Q: The target is a bacterial YlxR family protein: MERTCLVTKTKAHPSALLRFTVQNGQLVFDETFKASGRGGYVLKDKVALEKLPKLAGKIAYFLKKKKVEVSLDELEKVKAQALIN

The starting nanobody, numbered sequentially along its chain: EVQLVESGGGLVQPGGSLRLSCAASGFTFSLKGIAWFRQAPGKEREGVSGIGLDPDDTYYADSVKGRFTISSDNAKNTVYLQMNSLRPEDTAVYYCARAKTVNYRGLDPKRYSYWGKGTLVTVSS

The predicted pose of the binder on its target:
Amino acid sequence: MERTCLVTKTKAHPSALLRFTVQNGQLVFDETFKASGRGGYVLKDKVALEKLPKLAGKIAYFLKKKKVEVSLDELEKVKAQALIN
Amino acid sequence: EVQLVESGGGLVQPGGSLRLSCAASGFTFSLKGIAWFRQAPGKEREGVSGIGLDPDDTYYADSVKGRFTISSDNAKNTVYLQMNSLRPEDTAVYYCARAKTVNYRGLDPKRYSYWGKGTLVTVSS
């Protein structure tokens, strides 16, 4: 079943997406799609991933969280993995 | 590897100006999250100014507002600190650092990582 990328609004198969959740106010990527709780999706794409932090307020609203922060180190790691795949 | 290298420090008379540079590598520079800190002898490291995601997303400590201007040049992967109307109390080693999270807009040193080695600014007659 397709899921919608929160950044691009593009529908894609889950294999083309990264799932994320918010834990303790911080966005955490869920590579196995097994983390509990409400989550969102973003394309495995450098441009989409780079835009994700600018949507922190929208992500907080969508996931019913008080606020959302994005780790710079985690984002760079996930971007590197996306380029390989 | 994330690296930040400061330059532009030196000796300047009170009322003078200096421009510091922070050359960045090893990360997506357009996300920035870079701030300037300073540490005078015998004092704790204190925040000076920071720049976030957009060029106009800038913030300053009260002690430097109106005198210091932070800016960036994406083509050179560099953040600048233009320091005008310098005073003896601005004498310190100036450091740049990158925030641990992209959308942090504060000057708490604990929220920063990847510190440069610093550049000395001396404001003296």

A: All structures and outcomes here are computed predictions about the interface, not measurements.

Q: In the first round, does binding get worse or better with T101W?

A: Better, most likely. In the binder's CDR3, Thr101 hydrogen-bonds to target Glu69 and rests against it and Val70. Tryptophan gives up that bond but also covers target Gln26 and Ser71, so broader packing seems to outweigh the loss. This variant becomes the parent, the design that further substitutions build on.

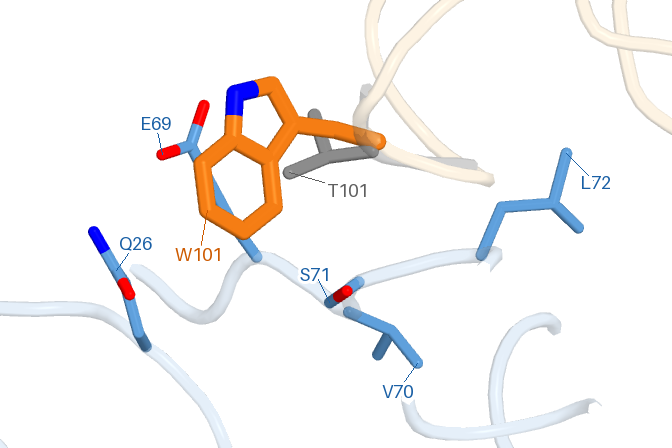
T101W, with the old side chain gray, the new one orange, and target Gln26 and Glu69 to Leu72 blue. The close-ups each come from a single predicted structure, whose polar contacts are dashed; the discussion ignores those that don't recur across predictions.

Q: How do T28V, L31Y and L53F together affect complex formation?

A: It is predicted to be disfavoured. In CDR1, Val28 loses threonine's hydrogen bonds to target Glu76 and Lys79. Tyr31 keeps leucine's contact with target Leu72, adding Glu50, Leu75 and a bond to the Leu49 backbone. In CDR2, Phe53 keeps target Lys54 but loses Pro53. The lost bonds may matter, but this round cannot separate the substitutions.

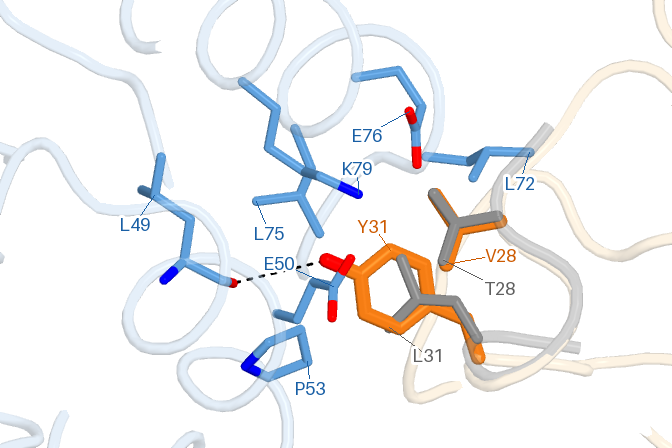
L31Y and T28V, with target Leu49, Glu50, Leu72, Leu75, Glu76 and Lys79.

Q: What does S113T do to target engagement?

A: Probably no change. Neither serine nor threonine at this CDR3 position stays in contact with the target. The parent is kept.

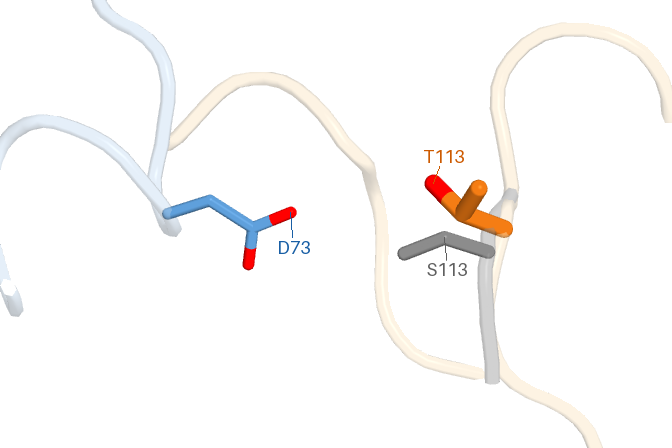
S113T, with target Asp73.

Q: Does N103R compromise binding relative to the parent?

A: Yes, it is predicted to. Asn103 in CDR3 hydrogen-bonds to the target backbone at Val68 and Val70, whereas arginine only grazes Pro53, Lys54 and Ala56. The short amide apparently fits this backbone in a way the long, charged side chain cannot.

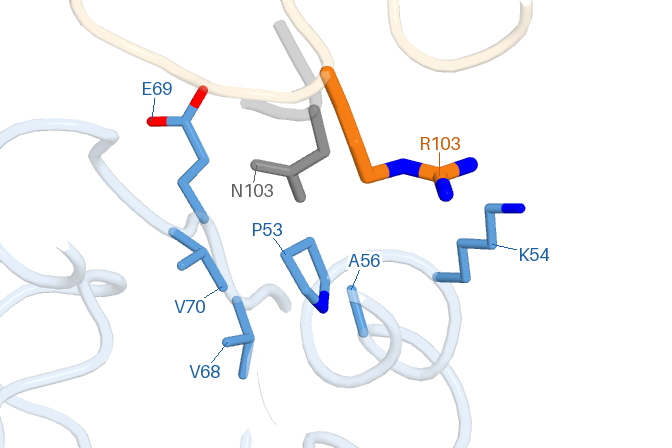
N103R, with target Pro53, Lys54, Ala56 and Val68 to Val70.

Q: Is F27N affinity-enhancing, affinity-reducing or neutral?

A: Affinity-reducing, as modelled. Phe27 in CDR1 only brushes target Glu76, and asparagine makes no lasting contact. However, neighbouring Thr28 loses its backbone hydrogen bond to target Glu76 and its bond to Lys79, suggesting that the ring helps position the loop.

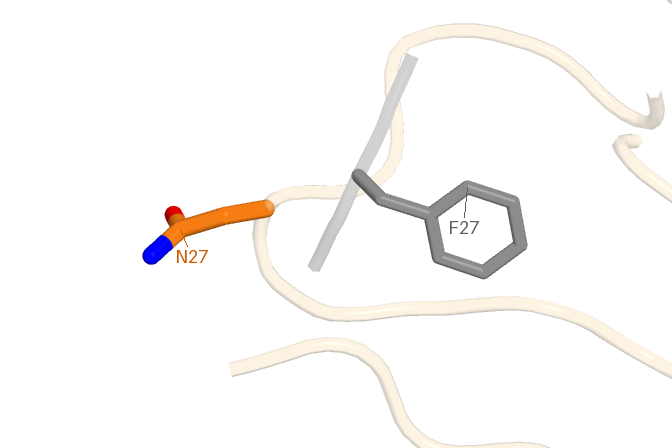
F27N, with the old binder laid onto the new pose and no target residue close enough to draw.

Q: L53F on its own: gain, loss or wash?

A: A predicted loss. Binder Leu53 lies against target Pro53 and Lys54, and phenylalanine adds Glu50. Elsewhere, though, hydrogen bonds disappear from binder Thr28 to target Lys79 and from binder Asn103 to target Val70. The bulkier ring may nudge the whole binder out of place.

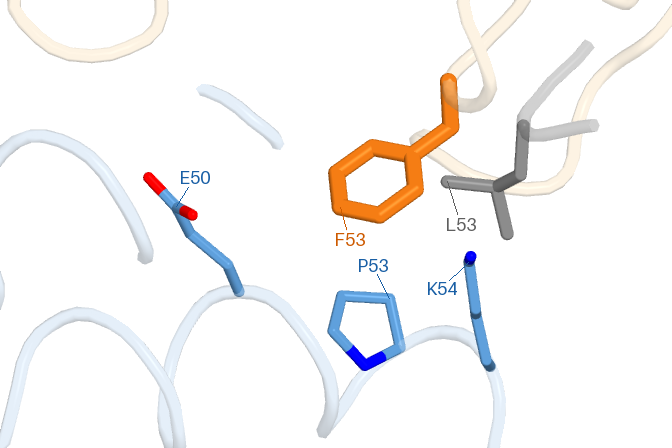
L53F, with target Glu50, Pro53 and Lys54.

Q: Does binding get worse or better with N103H?

A: Much worse, most likely. Histidine bonds to the target backbone at Pro53, abandoning asparagine's bonds to Val68 and Val70. As with arginine, being able to hydrogen-bond seems insufficient without the geometry to meet those partners.

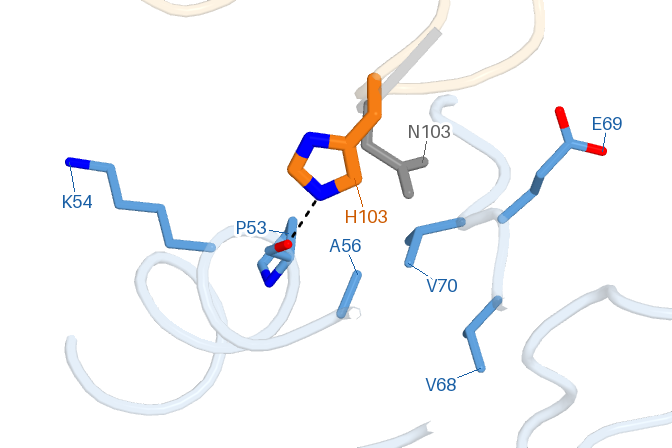
N103H, with target Pro53, Lys54, Ala56 and Val68 to Val70.

Q: Predict the outcome of L31M, W101R and V102D on complex formation.

A: It is predicted to be strongly disfavoured. In the parent, Leu31 touches target Leu72, and Trp101 covers the patch around target Glu69. Val102 in CDR3 sits among target Pro53, Val70 and Leu72, pairing backbones with Val70. The variant cannot be placed reliably, so its contacts are unknown. Burying aspartate among nonpolar residues could be costly, but no substitution can be blamed alone.

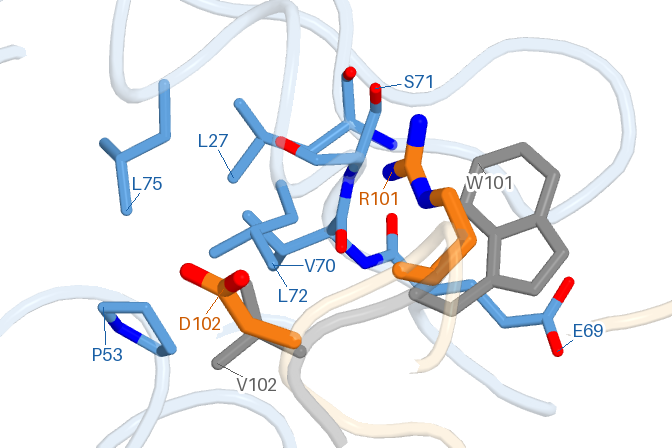
V102D and W101R laid onto the parent's pose, with target Pro53, Glu69 to Leu72 and Leu75.

Q: What do S30N, W101F and S113A mean for target engagement?

A: Probably stronger engagement. In CDR1, Ser30 has no stable contact, while Asn30 bonds through its backbone to target Glu50. Phe101 covers the same target residues as tryptophan, so the smaller ring seems sufficient. Ala113, like serine, stays out of contact. Binder Phe27 also gains contact with target Leu72, while binder Thr28 trades its bond to target Lys79 for packing. Credit cannot be divided, and all three pass into the new parent.

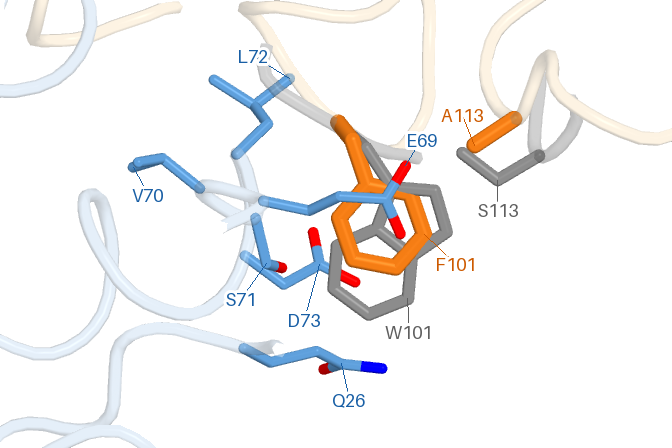
W101F and S113A, with target Gln26 and Glu69 to Asp73.

Q: Does I34M compromise binding relative to that parent?

A: No, it's a predicted improvement. Neither side chain at this CDR1 position steadily touches the target, so the effect is presumably indirect. Binder Lys32 gains a salt bridge to target Glu50, and binder Val102 reaches target Leu75. Binder Phe29 gains a backbone hydrogen bond to target Glu76 while leaving Lys46, Lys79 and Ala82. Methionine may resettle the loop, and it is carried forward.

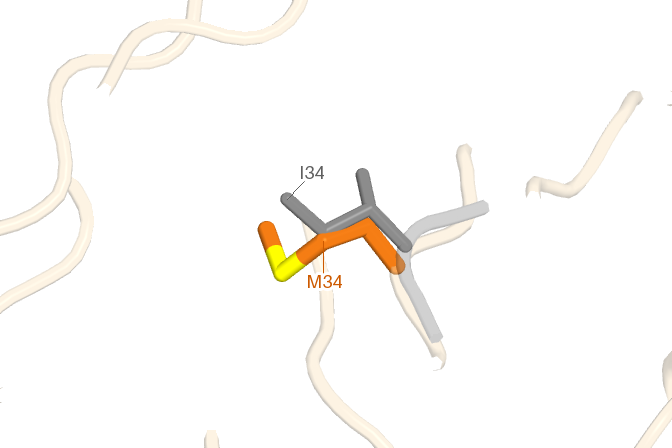
I34M, with no target residue close enough to draw.

Q: How would you classify the effect of L53W on affinity?

A: Strongly affinity-reducing, by prediction. Tryptophan keeps leucine's contacts with target Pro53 and Lys54 and reaches Glu50, but that glutamate loses its bonds to binder Asn30 and Lys32. As with phenylalanine, extra packing seems to come at the expense of polar contacts.

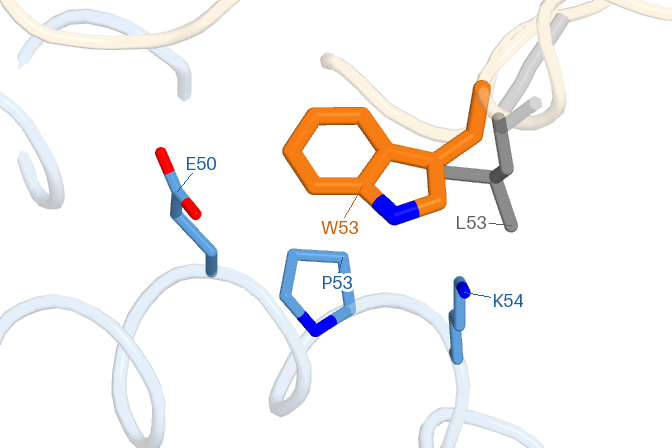
L53W, with target Glu50, Pro53 and Lys54.

Q: Quick check on V102F: gain, loss or wash?

A: A computed loss. Phenylalanine retains valine's contacts, including the backbone pairing with target Val70, and adds Ser71. Next door, binder Asn103 stops resting against target Glu69 and Val70, so the ring may crowd its neighbour.

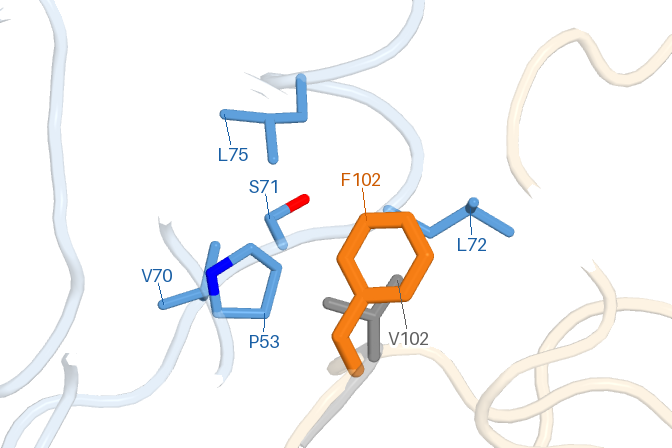
V102F, with target Pro53, Val70, Ser71, Leu72 and Leu75.

Q: Is binding worse or better with T28S, L53Y and N103D?

A: Much worse, most likely. Ser28 preserves threonine's hydrogen bonds to target Glu76, and Tyr53 adds bonds to the target backbone at Pro53 and Lys54. But Asp103 loses target Val68 and Val70, merely skimming Ala56, and binder Asn30 and Lys32 lose their bonds to target Glu50. Aspartate lacks asparagine's side-chain hydrogen-bond donor, a plausible cause, although bulk at binder position 53 may contribute.

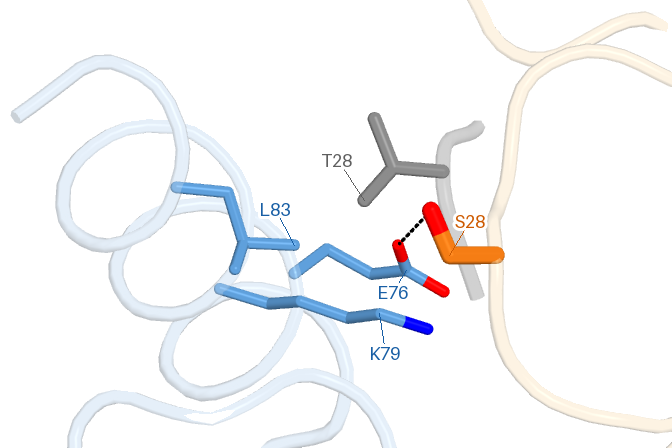
T28S, with target Glu76, Lys79 and Leu83.

Q: How does F27N affect complex formation in the current parent?

A: It is predicted to be disfavoured again. Binder Phe27 now leans on target Leu72, whereas asparagine hardly reaches Glu76. Binder Thr28 and Phe29 both lose their hydrogen bonds to that glutamate, again suggesting that the ring supports CDR1.

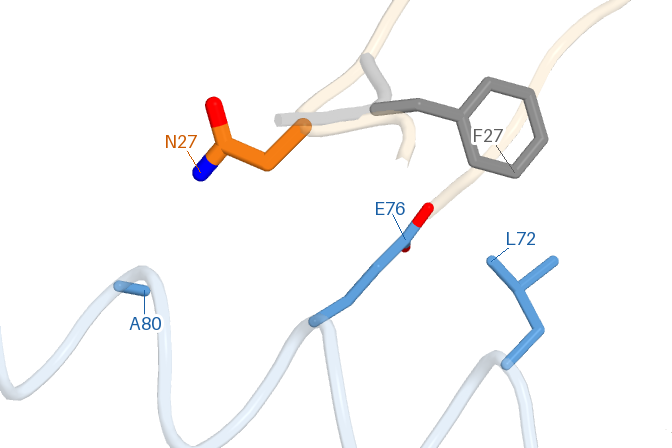
F27N, with target Leu72, Glu76 and Ala80.

Q: Predict the consequence of R111H for target engagement.

A: Probably no change. Arg111 in CDR3 forms a salt bridge with target Glu69 but also lies near the target's positive Lys67. Histidine engages neither, so losing the attraction and the repulsion may cancel out. The parent keeps arginine.

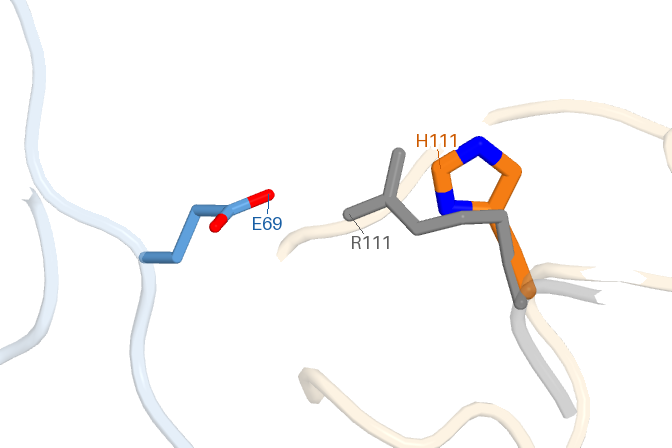
R111H, with target Glu69.

Q: Does F101L compromise binding?

A: Yes, severely, according to the prediction. Leucine keeps target Glu69 and Ser71 but loses Gln26 and Val70. Binder Asn103 also loses packing, and binder Lys32 its salt bridge. This patch appears to need a broad aromatic face, beyond simple hydrophobicity.

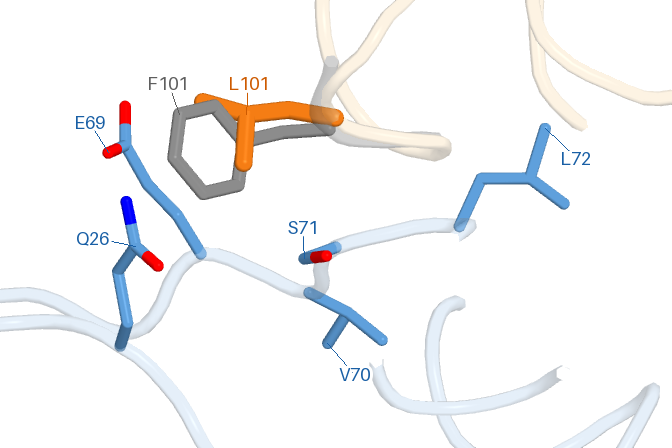
F101L, with target Gln26 and Glu69 to Leu72.

Q: Is Y114L affinity-enhancing, affinity-reducing or neutral?

A: It is expected to reduce affinity. Tyr114 in CDR3 lies against target Leu72 and Asp73 and hydrogen-bonds to the latter. Leucine holds neither, probably because it is shorter and has no hydroxyl. Backbone bonds from binder Phe29 and Asn30 to the target also disappear.

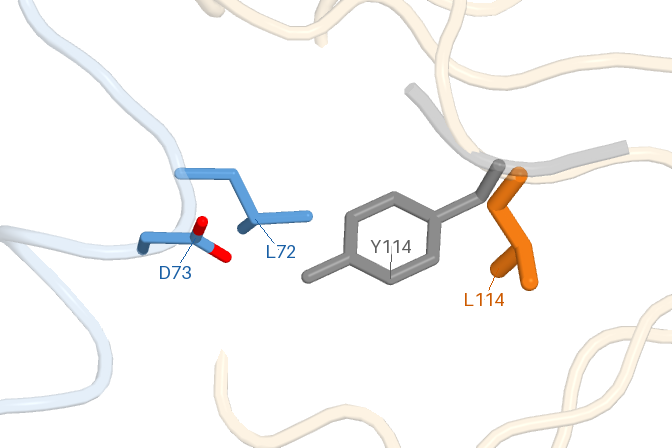
Y114L, with target Leu72 and Asp73.

Q: Which design is best overall?

A: The one carrying S30N, I34M, T101F and S113A, which is predicted to bind far better than the start, with a confidently modelled interface: EVQLVESGGGLVQPGGSLRLSCAASGFTFNLKGMAWFRQAPGKEREGVSGIGLDPDDTYYADSVKGRFTISSDNAKNTVYLQMNSLRPEDTAVYYCARAKFVNYRGLDPKRYAYWGKGTLVTVSS

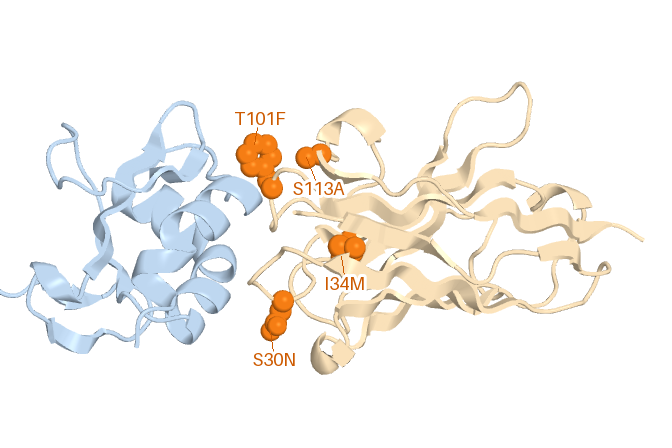
The final complex, with the target pale blue, the binder pale orange and side chains that differ from the start as orange spheres.

Q: What does this target want from a binder?

A: The predictions favour a CDR3 that hydrogen-bonds along the target backbone from Val68 to Leu72. On the binder, that means an aromatic ring at 101, compact nonpolar valine at 102 and asparagine at 103, with Tyr114 reaching target Asp73.

In CDR1, they favour Phe27 as an apparent support, a hydroxyl side chain at 28 facing target Glu76, and Asn30 and Lys32 engaging target Glu50. Binder Met34 seems to help indirectly, while binder positions 111 and 113 tolerate the substitutions tried.

They argue against large rings in place of binder Leu53 or Val102, against replacing Asn103, and against removing the aromatics at 27, 101 or 114. Extra contact at one position is not predicted to pay when it disturbs the hydrogen bonds and packing around it.